# Mutating an antibody against a Sandaracinus amylolyticus protein

The surface covered by this antibody consisted mostly of beta strands, rich in glutamate and aspartate, with a tyrosine and a loop isoleucine providing a small hydrophobic patch. It belonged to the bacterial spore germination immunoglobulin-like domain-containing protein of Sandaracinus amylolyticus. All structures and binding outcomes described here were computed, and none was measured.

Target sequence: MRGRTLLIAITCALTAAACGTTPTEMHAEGTQRVPAAKAEIDVEMEGTHRDVDVQVSDLPEPQSLGEDFSRYGVWMIPSGGAPQFVGFLRYQSDIEYGELETRAPLDPVEIVVTAERGEIGTEPSDVVVLRRRID

Starting antibody Fv: VH: EVKLLESGPGLVAPSESLSITCTISGFSLTDFGVSWIRQPPGKGLEWLGVIWPDGNTYFNSLFKSRLSITRDNSKSQVFLEMDSLQTDDTAMYYCAKIGLGLVMDYWGQGTSVTVSS VL: EIVMTQSPKFMSTSIGDRVNITCKATQNREIRRTWYQQKPGQSPQALIFLTKHRATGVPARFTGSGSGTDFTLTINNVKSEDLADYFCLQASKRPSTFGSGTKLEIK

Antibody residues are marked HC (heavy chain) or LC (light chain) and numbered sequentially along each chain. Each variant was made from the baseline, meaning the best design up to that point.

Variant 1. HC p.Gly101Ser was paired with LC p.Phe49Gln. The glycine, in CDR-H3, made a backbone hydrogen bond to target Glu99, while the framework phenylalanine rested against target Ile95. The prediction placed the pair far below the baseline. No reliable bound structure emerged, so the loss could not be assigned to either mutation.

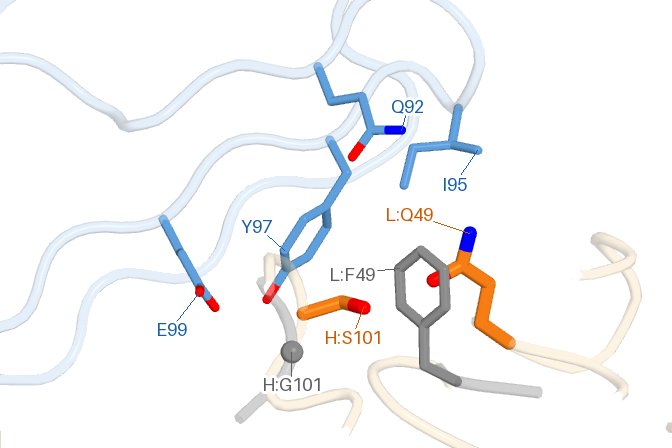
HC p.Gly101Ser and LC p.Phe49Gln near target Ile95 and Glu99, with old side chains in gray, new ones in orange and target residues in blue. In every panel, a dashed line is a polar contact in that particular model; the text counts only contacts that most of the models share.

Variant 2. LC p.Arg29Asp reversed the charge of a CDR-L1 residue that formed a salt bridge with target Glu40. With this mutation, the antibody was expected to bind much less tightly. It could not be placed on the target with confidence, plausibly because an attraction had become a repulsion between carboxylates.

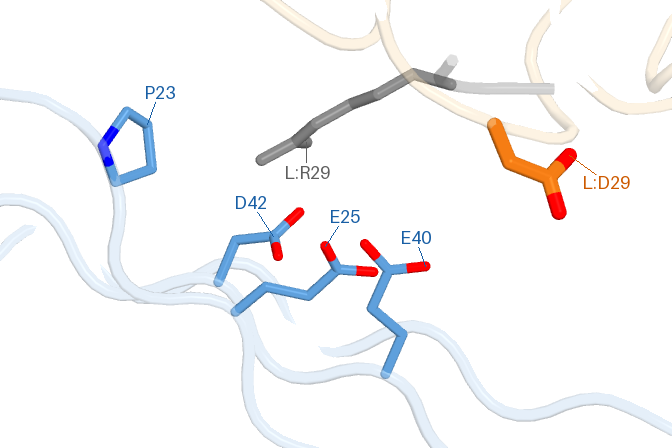
LC p.Arg29Asp, laid onto the baseline pose, with target Glu25, Glu40 and Asp42.

Variant 3. LC p.His53Tyr enlarged a CDR-L2 ring that lay against target Ile95. In the model, this looked like neither a better nor a worse binder, and the histidine stayed. Tyrosine kept the Ile95 contact, suggesting that either ring could serve. The antibody also shifted, bringing LC Glu30 near the like-charged target Glu40 and breaking the salt bridge between LC Arg94 and target Glu44.

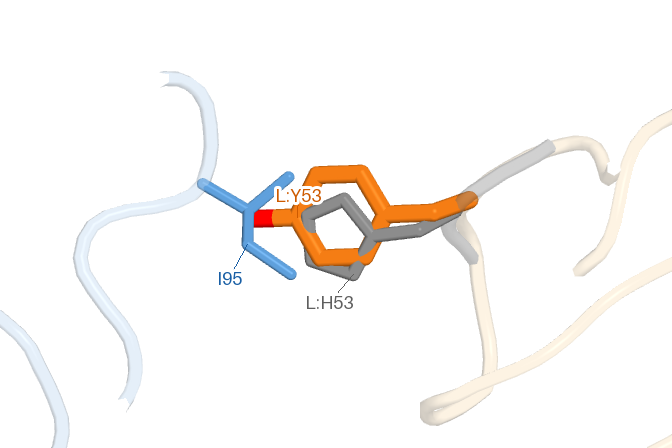
LC p.His53Tyr beside target Ile95.

Variant 4. LC p.Arg32Lys exchanged one positive residue for another in CDR-L1. The arginine formed salt bridges with target Asp53, Glu99 and Glu101, and both touched and hydrogen-bonded to target Gln55. Modeling suggested a large loss of affinity. Lysine kept only the packing against Gln55, and in the altered pose LC Arg94 traded target Glu44 for Glu101. Arginine's broad guanidinium group probably reached several partners in a way that lysine's single amino group could not.

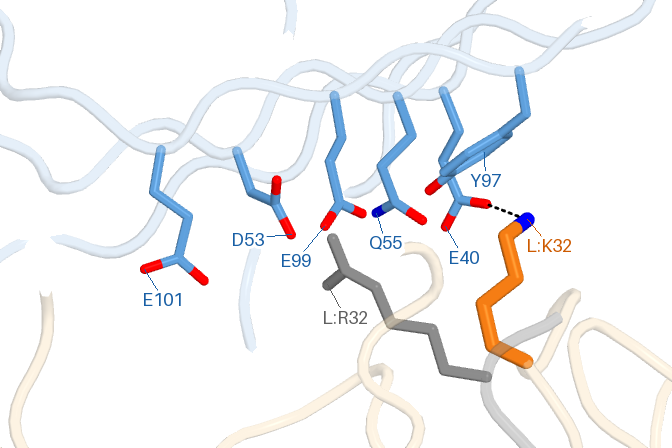
LC p.Arg32Lys among target Asp53, Gln55, Glu99 and Glu101.

Variant 5. HC p.Leu100Ala shortened a CDR-H3 side chain nestled against target Arg90, Gln92, Tyr97 and Glu99. The mutation hurt predicted binding badly. Alanine reached only Gln92 and Tyr97, and probably left too much space unfilled. As the antibody moved, HC Trp52 met target Arg90, while LC Arg94 lost its bridge to target Glu44.

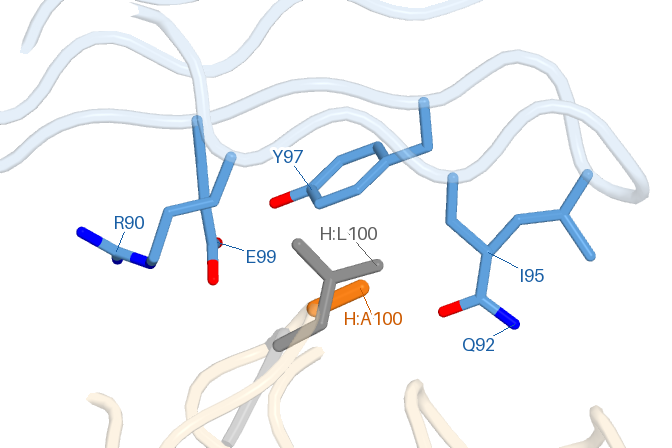
HC p.Leu100Ala with target Arg90, Gln92, Tyr97 and Glu99.

Variant 6. HC p.Gly101Gln put a long polar side chain on the residue whose backbone bonded to target Glu99. Following this mutation, computed binding was sharply reduced. There was no dependable pose to inspect, but glutamine may have been too large for the space.

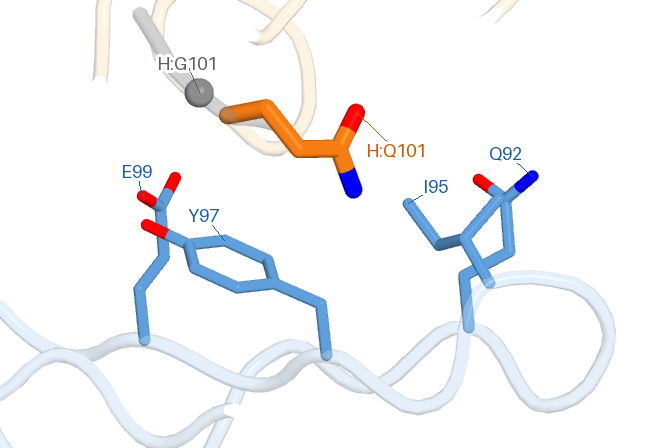
HC p.Gly101Gln, laid onto the baseline pose, with target Gln92, Tyr97 and Glu99.

Variant 7. HC p.Leu100Phe came with LC p.Leu50Arg in CDR-L2. Both leucines touched target Tyr97, and the HC one also met target Arg90, Gln92 and Glu99. The calculation put this variant far below the baseline and gave no trustworthy complex. Extra bulk or charge around Tyr97 could have been responsible, but the two effects were not separated.

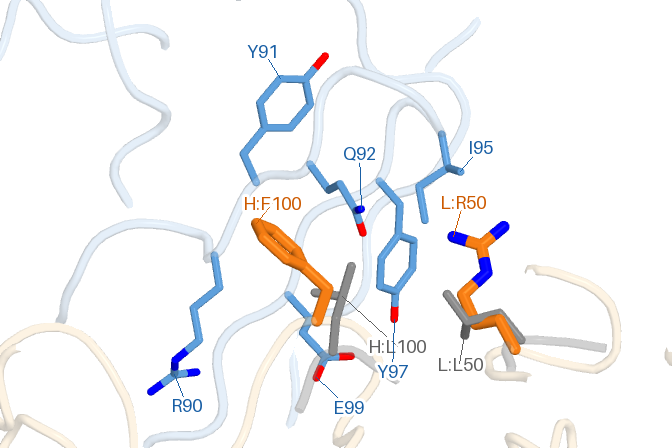
HC p.Leu100Phe and LC p.Leu50Arg with target Arg90, Gln92, Tyr97 and Glu99.

Variant 8. HC p.Gly101Ala added a methyl group to the glycine that bonded to target Glu99. The antibody was expected to bind about as tightly as before, so the starting design remained the baseline. Alanine preserved the backbone bond and touched target Tyr97. The pose changed, with LC Glu30 and Ile31 gaining contacts while HC Asn56 and Tyr58 lost hydrogen bonds. Apparently there was room for a very small side chain, though no net benefit.

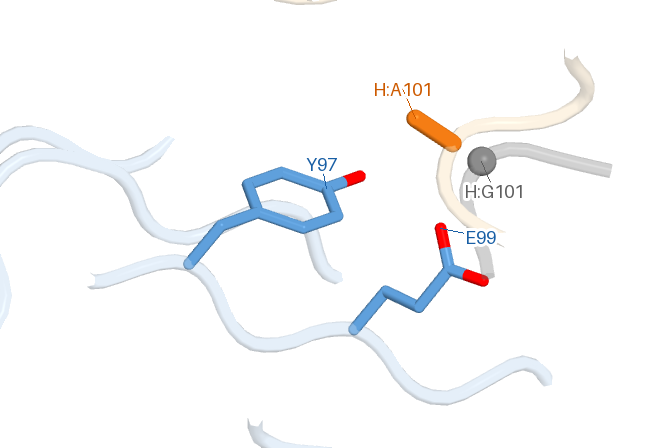
HC p.Gly101Ala beside target Tyr97 and Glu99.

Variant 9. HC p.Asn56Asp introduced a negative charge in CDR-H2, where asparagine touched and hydrogen-bonded to target Arg103. This looked like a better binder in the model and became the baseline. The aspartate had no lasting target contact, and HC Tyr58 lost its hydrogen bond to target Asp51. However, the repositioned antibody gained backbone hydrogen bonds from LC Asn28 to target His27 and from LC Glu30 to target Glu40, plus a salt bridge between LC Glu30 and target Lys38. The benefit may therefore have come indirectly, through closer engagement of CDR-L1.

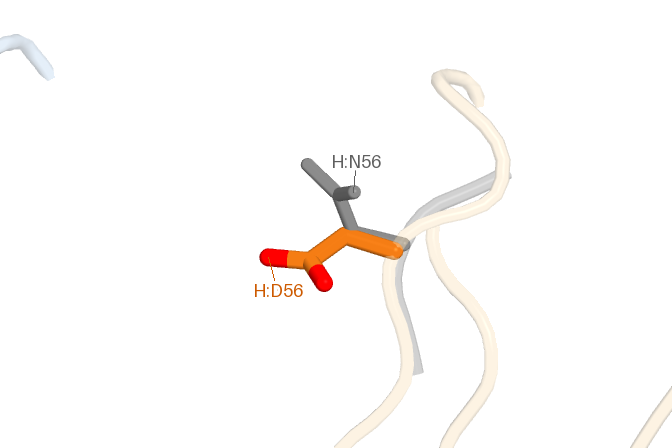
HC p.Asn56Asp, with the earlier antibody laid onto the new pose and no target residue near enough to draw.

Variant 10. LC p.Asn28Lys was combined with LC p.Arg94Leu. The asparagine made the backbone bond to target His27, while the CDR-L3 arginine formed salt bridges with target Glu44, Glu46 and Asp51. Modeling suggested that the antibody lost much of its affinity, and no convincing pose was found. Removing a positive charge from three acidic partners was a likely cause, although the lysine could also have contributed.

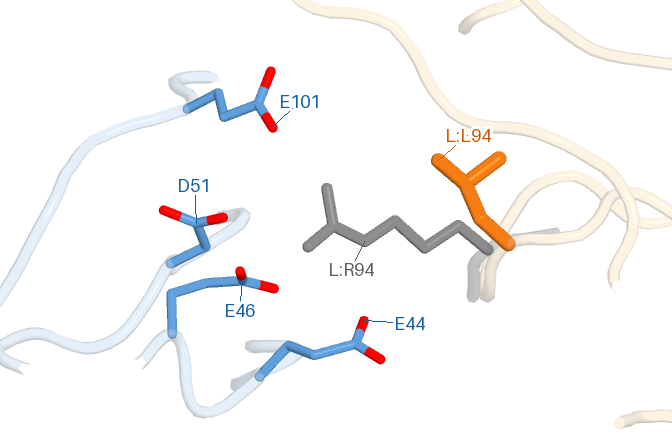
LC p.Arg94Leu, laid onto the baseline pose, with target Glu44, Glu46 and Asp51.

Variant 11. HC p.Leu100Tyr placed an aromatic ring where leucine, in this baseline, contacted target Gln92, Tyr97 and Glu99. The change hurt predicted binding severely. Tyrosine lay against target Arg90 and Gln92 but lost Tyr97 and Glu99, suggesting that the large, flat ring could not settle where leucine had.

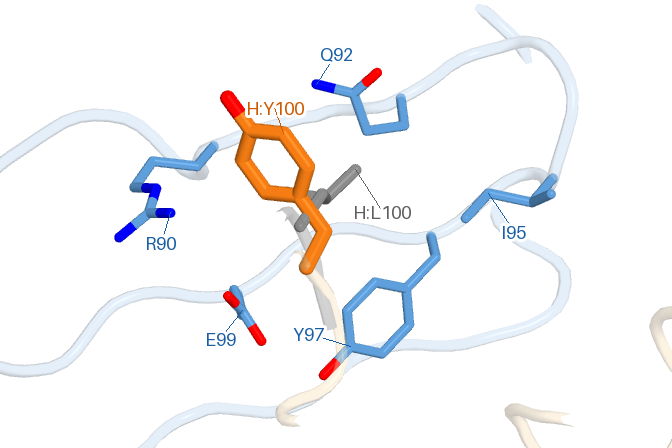
HC p.Leu100Tyr with target Arg90, Gln92, Tyr97 and Glu99.

Variant 12. HC p.Gly99Ala changed a CDR-H3 residue with no consistent target contact. Following the mutation, predicted binding was enhanced, and the alanine was carried forward. It made no stable contact either, so contacts did not explain the gain. Alanine allows fewer backbone conformations than glycine and may have steadied the loop.

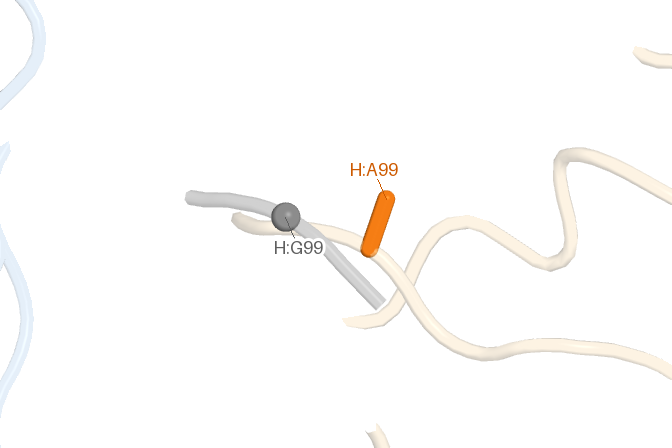
HC p.Gly99Ala, with no target residue close enough to show.

Variant 13. HC p.Leu100Ile was paired with LC p.Pro95Ser. The leucine now touched target Arg90, Gln92, Tyr97 and Glu99, whereas the CDR-L3 proline had no regular target partner. The prediction placed the pair above the baseline, and both were kept. Isoleucine retained all but the Arg90 contact, and serine found no lasting partner. In the shifted pose, LC Gln27 hydrogen-bonded to target Glu25 and LC Glu30 met target His27, while LC Ser92 lost its bonds to target Gln55. Either isoleucine's different branching or a freer CDR-L3 could have helped.

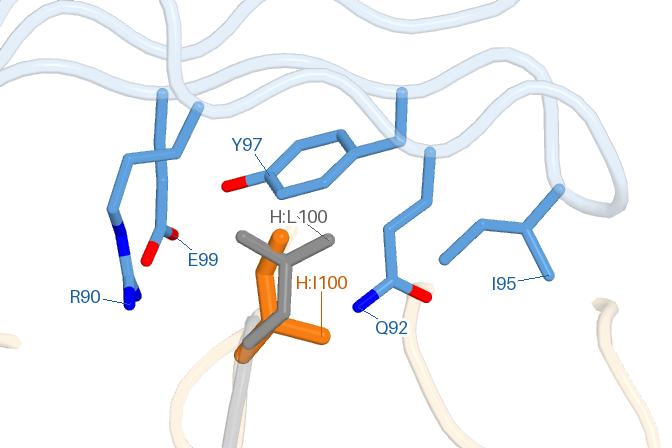
HC p.Leu100Ile with target Arg90, Gln92, Tyr97 and Glu99.

Variant 14. LC p.Arg29Tyr replaced an arginine that by then formed salt bridges with target Glu40 and Asp42. With tyrosine, the antibody was expected to bind less tightly, and the mutation was dropped. The ring lay against target Glu25, Glu40 and Asp42, and LC Arg32 gained a hydrogen bond to target Gln55. These contacts apparently did not repay the lost salt bridges, although the penalty was smaller than aspartate's had been in the starting design.

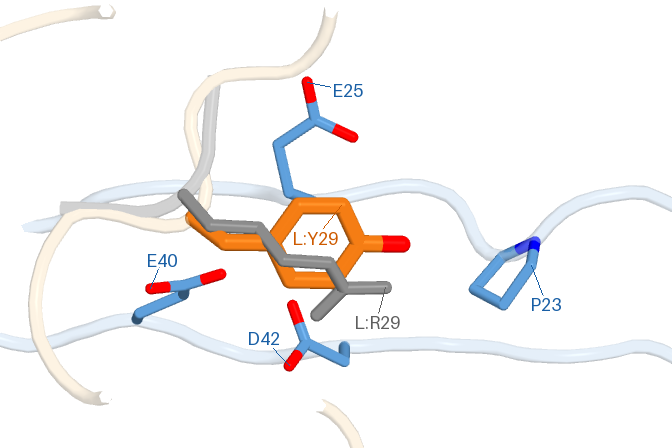
LC p.Arg29Tyr, with the earlier antibody laid onto the new pose, near target Glu25, Glu40 and Asp42.

The best design overall was variant 13, carrying HC p.Asn56Asp, HC p.Gly99Ala, HC p.Leu100Ile and LC p.Pro95Ser. It was predicted to bind far better than the starting antibody, with a confidently modeled interface.

Final sequence: VH: EVKLLESGPGLVAPSESLSITCTISGFSLTDFGVSWIRQPPGKGLEWLGVIWPDGDTYFNSLFKSRLSITRDNSKSQVFLEMDSLQTDDTAMYYCAKIAIGLVMDYWGQGTSVTVSS VL: EIVMTQSPKFMSTSIGDRVNITCKATQNREIRRTWYQQKPGQSPQALIFLTKHRATGVPARFTGSGSGTDFTLTINNVKSEDLADYFCLQASKRSSTFGSGTKLEIK

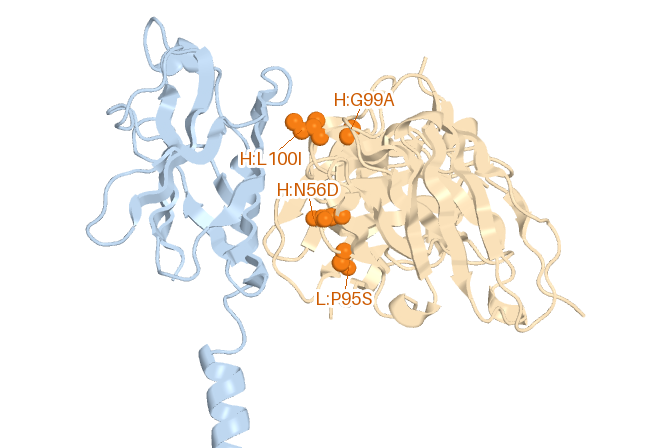
The final complex, with the target in pale blue, the antibody in pale orange and mutated side chains as orange spheres.

On this target, the predictions favored arginines facing the acidic strands: LC Arg29 at target Glu40 and Asp42, LC Arg32 at target Asp53 and Glu99, and LC Arg94 at target Glu44, Glu46 and Asp51, though the last was mutated only in a pair. LC Lys52 and Lys93 added bridges to target Asp58 and Glu101, respectively.

Around target Ile95 and Tyr97, the models favored close packing from LC Ile31, Phe49 and Leu50, a ring at LC 53, and a medium-sized branched side chain at HC 100. Glycine or alanine suited HC 101, preserving the backbone bond to target Glu99. HC Asp56 and Ala99 improved predicted binding without steady contacts of their own.

The predictions argued against removing the positive charge at LC 29, substituting lysine at LC 32, using a tiny or aromatic residue at HC 100, or putting a long side chain at HC 101.